# Tuning a nanobody against CheW

The target is the chemotaxis protein CheW from Bacillaceae.

Target sequence: MSEAVEQVTKHIVFKLDTEYYGIPVESVGSIERVQKITRVPNTKPYMKGVMNLRGIITPIIDLRKKFGLESIDFDDQTRILIVQLQDMTVGFIVDEANDVIDLGSSTIEPPPEAFNSTHVDYIKGVTKENNRLIVLLDLEKVLHEEEELASNQS

Starting nanobody, numbered sequentially along the chain: EVQLVESGGGLVQAGGSLRLSCAASGFTFDSYVEYWYRQAPGKQRVVVASIESDGDTDYSNSVKGRFTISRDNAKNTVYLQMNSLKPEDTAVYYCARVELYGVRVSYHWGQGTQVTVSS

A model of the two together, with the target as the first chain:
Amino acid sequence: MSEAVEQVTKHIVFKLDTEYYGIPVESVGSIERVQKITRVPNTKPYMKGVMNLRGIITPIIDLRKKFGLESIDFDDQTRILIVQLQDMTVGFIVDEANDVIDLGSSTIEPPPEAFNSTHVDYIKGVTKENNRLIVLLDLEKVLHEEEELASNQS
Amino acid sequence: EVQLVESGGGLVQAGGSLRLSCAASGFTFDSYVEYWYRQAPGKQRVVVASIESDGDTDYSNSVKGRFTISRDNAKNTVYLQMNSLKPEDTAVYYCARVELYGVRVSYHWGQGTQVTVSS
């Protein structure tokens, strides 16, 4: 009798700068083209503002800035990933988001020790797919940090 | 204490016009984004239009070309000019100021003003 069946999950692959990232497809409500983003004062520098998504105001994070990367101008490949976790909805601006992969849980490895530490706290593992390294983002940690910010403002 | 007070609602026939006002007090008006929302019976409150402190505007698709948002910073007032009104525009209209705490959207609402468009 086998111990367990390996879980296979689908991940959205997106790009920031030269690196590929993955998040579970279940956490992505939609992938949008860039639309008007309205500035909101008194926010962290990585908070681009809010977007009217079919009548609902959705906060938009510049994910490059949140990860300490240099911001770039938007182009035709720029996407906003509308991420939903628990009762939070937030958009992430990413350089590209045009790929979906299947991942087995056994293919996920810890980040290498030489890995860039710019945003290592948000990484739950890495995997290789088609000769590219895909960094698996820990959405719970990213959004937990944002929840702590909300609590501290009260 | 932020206070937003709407006025200008009423009953109007389809094709008619109304001008809504939102008077604001208790904060520095010229640094915030102001919104108009509406809530039709039995539906969620949804954004209709926005105006930034520099006058930059945005509209939902359902009202583009018919509604115009404007602001008068000297009077701490935001306006919504509604033209070519349709029965589906019937709703309570709210002005709002939107703030973010982390990724949590926080609203300051007015009391609302009823707009009823008869066919």

All structures and outcomes here are computed predictions, and real binding may differ.

## 1. D58Y + L100E + Y101W + G102I

In the starting nanobody, L100 of the CDR3 loop sits in a mostly hydrophobic patch formed by CheW's V40, T43, M47, V50 and P59. Its neighbors Y101 and G102 meet the target around Q153, while D58 in CDR2 rests against target K36.

The mutant ranks far lower, and the model cannot place it reliably. Burying a charge at 100 is a plausible cause, though the other mutations may contribute.

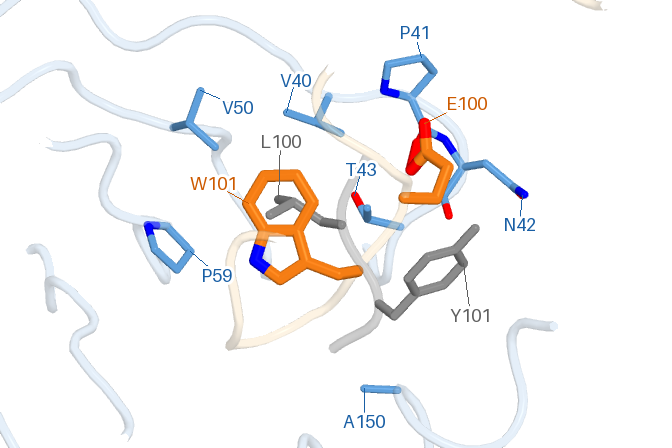
L100E and Y101W near CheW's V40, P59 and A150, with old side chains gray, new ones orange and target residues blue. The close-ups each come from a single predicted structure, whose polar contacts are dashed; the text goes by what most predictions agree on, which may be fewer bonds.

## 2. V33M + G102S + V103Y + R104K

V33 in CDR1 touches target T38, and the backbone of G102 hydrogen-bonds to target Q153. V103 lies against CheW's P59, V90 and E146, and R104 against its A150.

Predicted affinity decreases. Y103 gains hydrogen bonds to target Y46 and K66, and K104 pairs with target D87, but the Q153 bond disappears, as does a salt bridge from binder E52 to target K36. The losses may outweigh the gains.

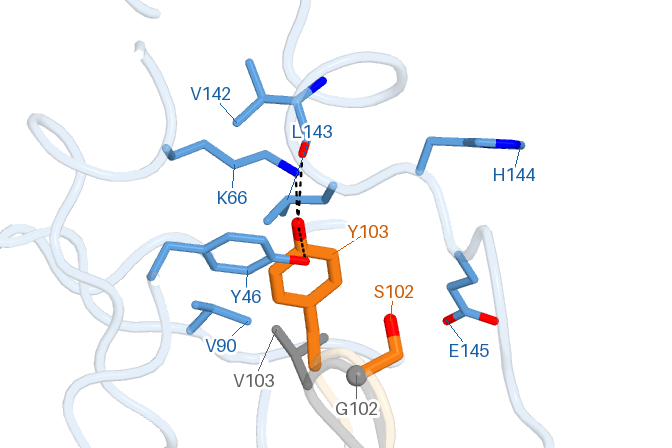
V103Y and G102S, with CheW's Y46, K66, V90 and L143.

## 3. S31N + V103W

S31 in CDR1 only grazes target P41, while V103 covers target P59 and V90.

The calculation disfavors this pair. N31 remains peripheral, and W103 spreads across CheW's M47, I61, F92 and nearby residues. Binder Y101 and R104 lose their respective contacts with target Q153 and A150, suggesting that the bulky ring displaces its own loop.

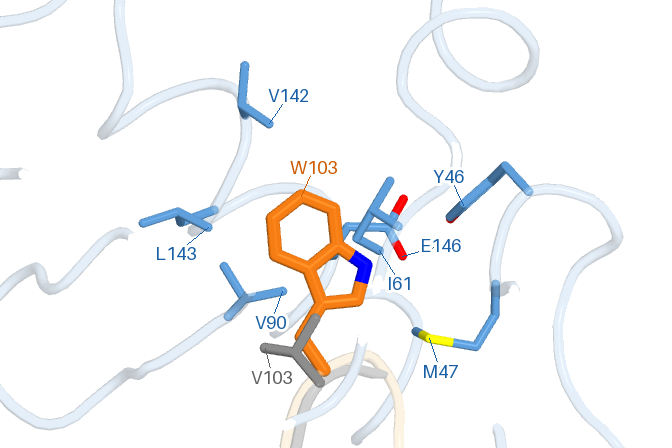
V103W among CheW's M47, I61, V90 and L143.

## 4. V33Q + D56Q + L100E

V33 contacts target T38, D56 in CDR2 forms a salt bridge with target K36, and L100 fills the hydrophobic patch.

By the model, this mutant is much less likely to bind. No dependable pose emerges. Glutamate at 100 is again a suspect, although removing the charge at 56 could also hurt.

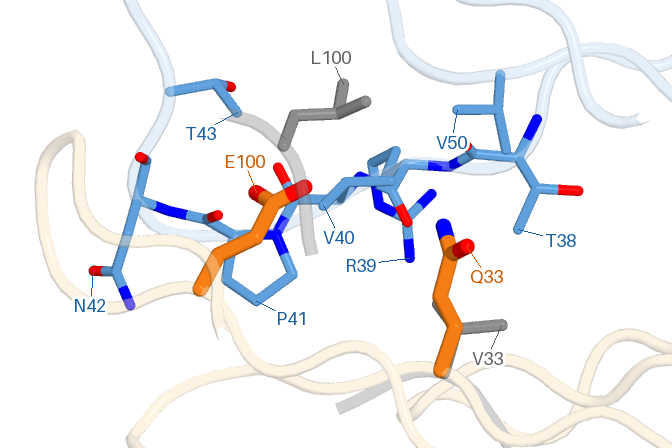
L100E and V33Q laid onto the earlier design's pose, beside CheW's T38, V40 and V50.

## 5. D56E + G102L

D56 pairs with target K36, and G102 offers its backbone to target Q153.

The modelled interface deteriorates. E56 preserves the salt bridge, whereas L102 trades the hydrogen bond for contacts with target K44 and E146, and binder R104 leaves target A150. The loop may depend on glycine's flexibility.

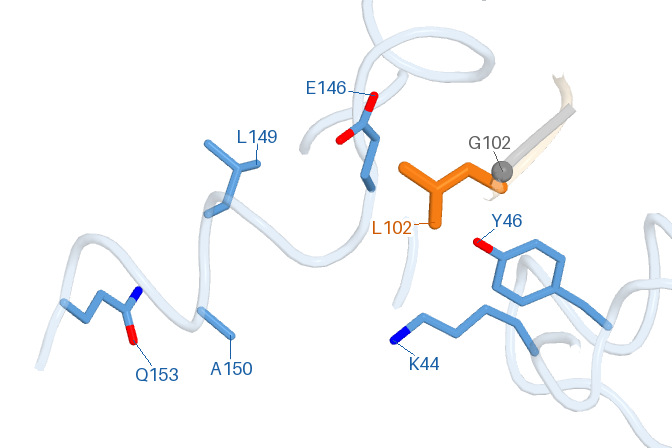
G102L, with CheW's K44, E146 and Q153.

## 6. D56E + V103L + Y107Q

D56 bridges to target K36, V103 sits on target P59 and V90, and Y107 in CDR3 brushes target I57.

This combination ranks lower. L103 adds a contact with target L143, but E56 makes no salt bridge here, and the binder's framework residue V47 loses its backbone hydrogen bond to target G55. The extra packing probably cannot repay those losses.

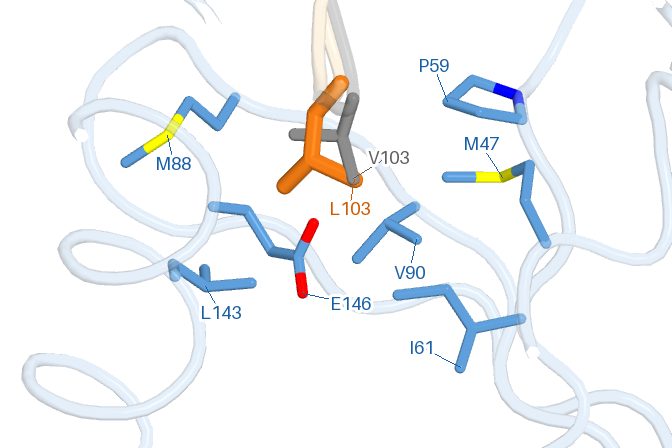
V103L beside CheW's P59, V90 and L143.

## 7. Y35A + L100G + Y101E

Y35 in CDR1 leans on target I57, L100 occupies the hydrophobic patch, and Y101 touches target A150 and Q153.

Predicted affinity drops sharply, so the starting design remains the current lead. The pose is too uncertain to read contacts from, but stripping away so much nonpolar surface is a likely cause.

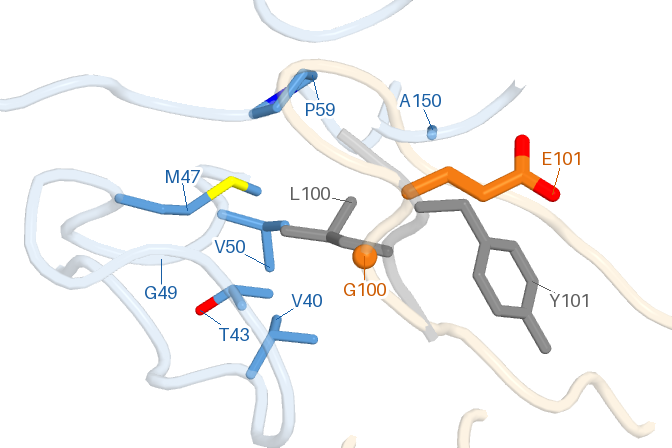
L100G and Y101E, with CheW's V40, M47, P59 and A150.

## 8. E52L + D56E + Y101H + R104F

E52 in CDR2 forms salt bridges with CheW's K36 and R39, and D56 shares that lysine. Y101 and R104 both touch target A150.

The calculation favors this mutant, which becomes the current lead. The pose shifts: L52 lies against target R39 and P41, E56 pairs with that arginine, and F104 reaches target D87 and M88. Binder D30 and S31 gain hydrogen bonds to target N42. The benefit may come from this overall reseating, and no single mutation can be credited.

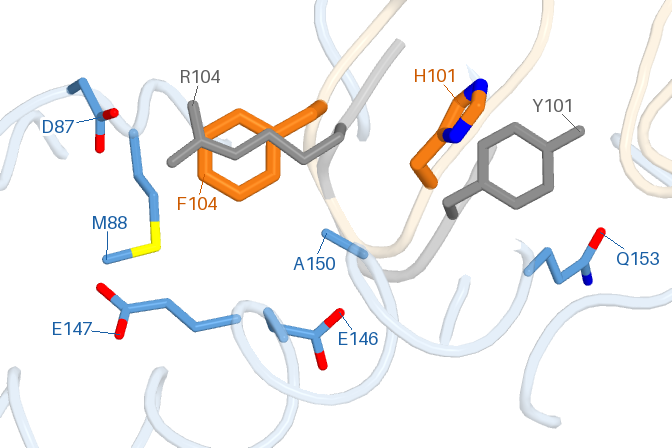
R104F and Y101H near CheW's D87, M88 and A150.

## 9. S53T + D58E

In the current lead, S53 in CDR2 skims target P41 and N42, and D58 has a salt bridge to target K36.

The ranking is essentially unchanged, and neither mutation is kept. T53 stays marginal, while E58 exchanges the salt bridge for a hydrogen bond to target T38, perhaps an even trade.

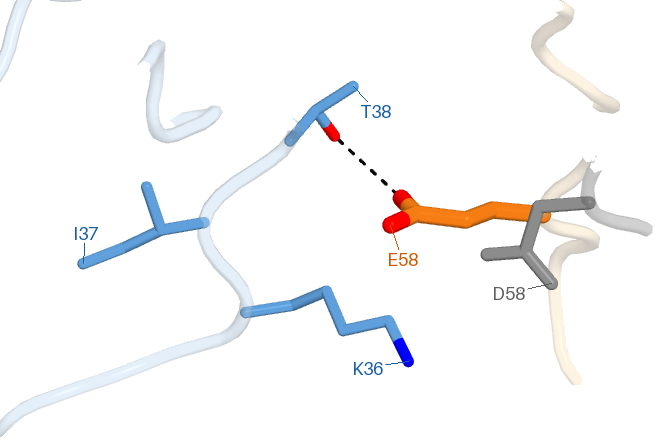
D58E beside CheW's K36, I37 and T38.

## 10. E34D + V103Y + F104R

E34 in CDR1 has no stable contact with CheW. V103 touches target P59, M88, V90 and E146, and F104 rests on target D87, M88 and A150.

Predicted affinity increases, and all three mutations carry forward. Y103 packs among CheW's M47, I61, V90 and L143 and hydrogen-bonds to its Y46 and K66. R104 forms salt bridges with target D87 and E145.

Tyrosine seems suited to a greasy pocket with a polar rim. It made the same bonds in the disfavored second mutant, however, so the accompanying residues appear to matter.

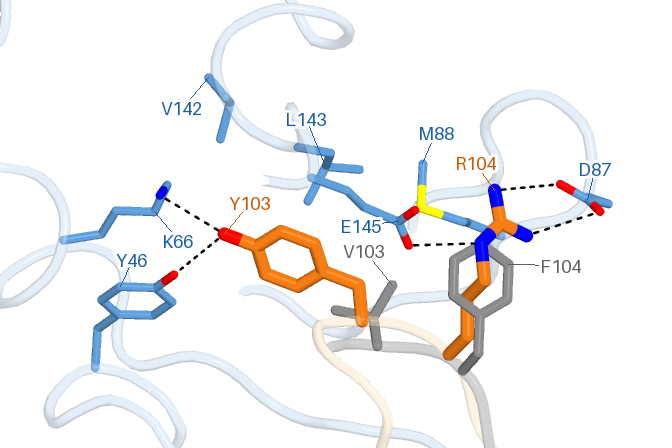
V103Y and F104R, with CheW's Y46, K66, D87 and E145.

## 11. D30S + L100I + Y103V + R104K

The backbone of D30 in CDR1 bonds to target N42, and L100 contacts target V40, M47 and P59. Y103 fills its pocket, while R104 pairs with target D87 and E145.

The modelled interface deteriorates badly. S30 and K104 hold no lasting contacts, I100 misses target M47 and P59, and V103 cannot supply tyrosine's hydrogen bonds. Weakening several anchors together probably explains the size of the drop.

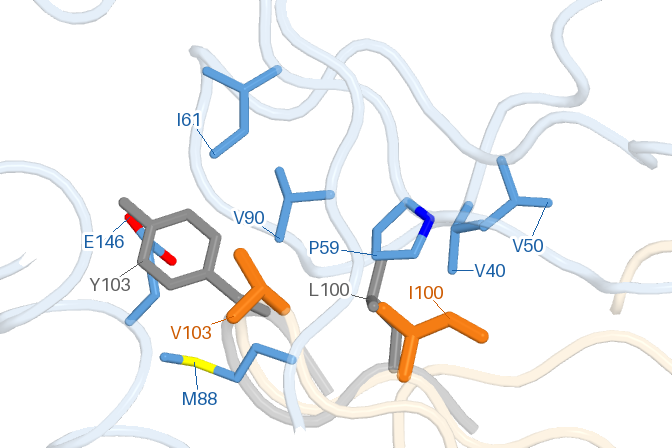
Y103V and L100I among CheW's V40, V50, M88 and V90.

## 12. S31H + S53Y + Y103W + V105F

S31 hydrogen-bonds to the backbone of target P41 and N42, which S53 only grazes. Y103 bonds to target Y46 and K66, and V105 sits on target P59.

This mutant ranks far below the current lead. W103 still occupies the pocket but lacks tyrosine's hydrogen bonds. The pose shifts and CDR1 loses much of its grip, despite a new bond from Y53 to target P41. Four larger side chains may be more than the interface can accommodate.

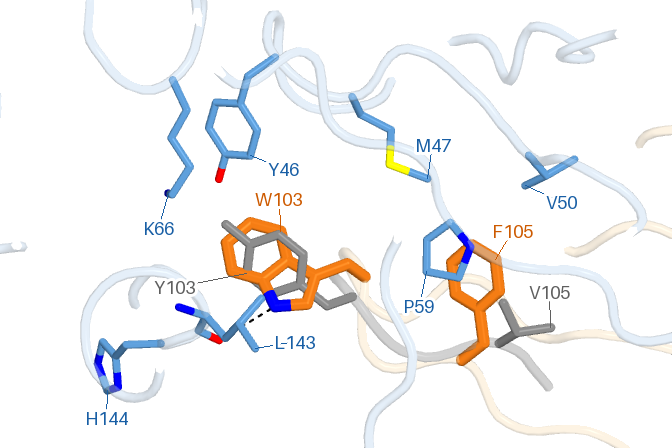
Y103W and V105F near CheW's Y46, M47, P59 and K66.

## 13. S31Q + Y32G

S31 holds the backbone of target P41 and N42, while Y32 lightly touches target V40 and P41.

The model rates binding as less likely. Q31 keeps only the bond to target N42. Serine's short reach may fit better, and glycine at 32 may also loosen CDR1.

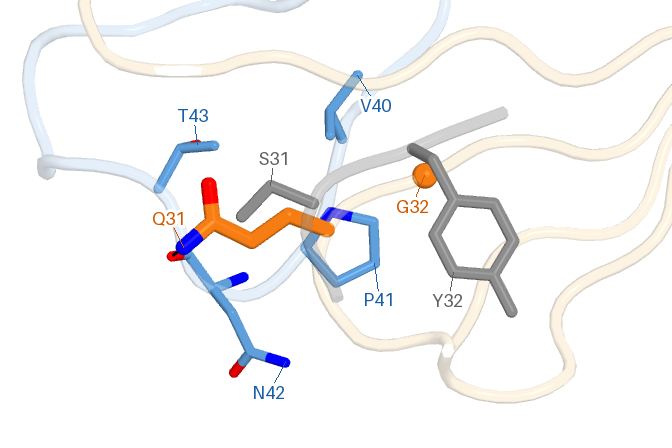
S31Q and Y32G beside CheW's V40, P41 and N42.

## 14. L52S + D58Y

L52 presses against target R39 and P41, and D58 pairs with target K36.

The modelled interface improves, making this the current lead. Both new side chains scarcely reach CheW, so their own contacts do not explain the gain. It may be indirect: binder E56 switches its salt bridge from target R39 to K36, while framework residues Y37 and V47 gain, respectively, a hydrogen bond to target G55 and packing against target N52.

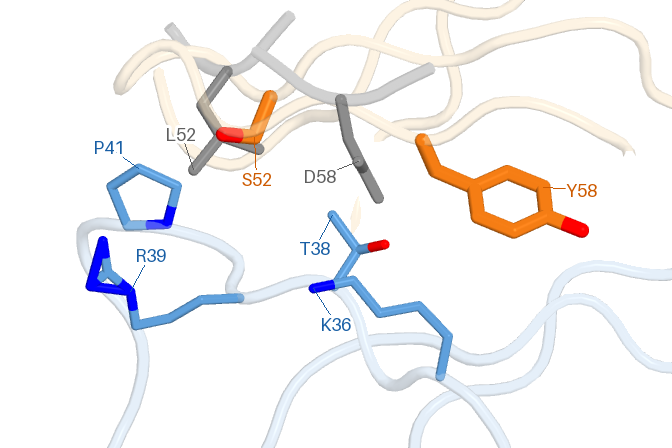
L52S and D58Y, with CheW's K36, T38 and R39.

## 15. S31T + Y35F + T57E

S31 bonds to the backbone of target P41 and N42, Y35 lies on target I57, and T57 in CDR2 has no consistent partner on CheW.

The calculation disfavors the mutant. F35 preserves the packing and E57 stays unengaged, but T31 loses the bond to target P41, and binder Y37 its bond to target G55. Those losses may outweigh a restored bond from binder D30 to target N42.

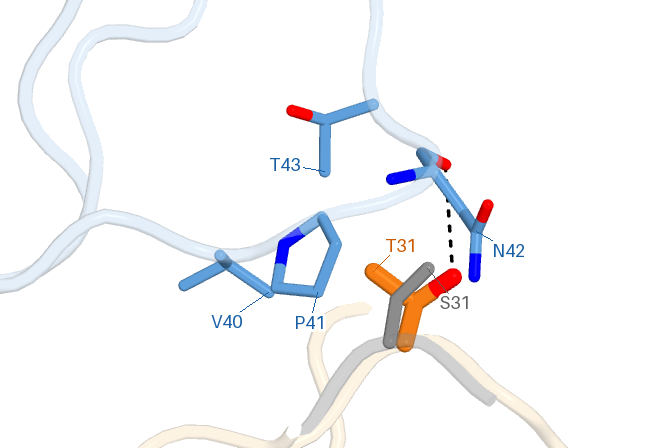
S31T next to CheW's P41 and N42.

## The final design

The best design is mutant 14, which ranks far above the start and has a confidently predicted interface. It carries E34D + E52S + D56E + D58Y + Y101H + V103Y, with position 104 back at its original arginine.

Final sequence: EVQLVESGGGLVQAGGSLRLSCAASGFTFDSYVDYWYRQAPGKQRVVVASISSDGETYYSNSVKGRFTISRDNAKNTVYLQMNSLKPEDTAVYYCARVELHGYRVSYHWGQGTQVTVSS

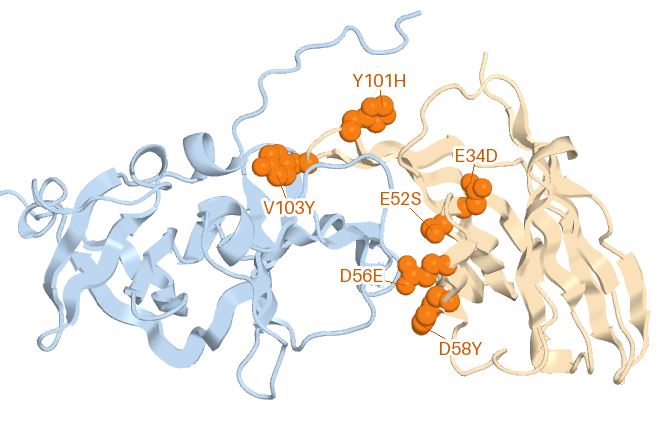
The final complex, with CheW pale blue, the nanobody pale orange and side chains that differ from the start as orange spheres.

## What CheW wants from a binder

The predictions favor a CDR3 with leucine at 100 against CheW's V40, M47 and P59, tyrosine at 103 reaching its Y46 and K66, and arginine at 104 pairing with its D87. Binder V105 adds compact packing on target P59.

Around this core, they favor a small hydrogen-bonding serine at 31 and acidic residues at 54 and 56, facing target R39 and K36. Binder tyrosines 35, 37 and 107 cover target G55 and I57.

The calculations disfavor every mutant that replaces binder L100, G102 or S31, or puts tryptophan at 103. Those mutations always come with others, so individual blame is an inference, but the pattern argues against charge or a cavity at 100 and added bulk at 31 or 102.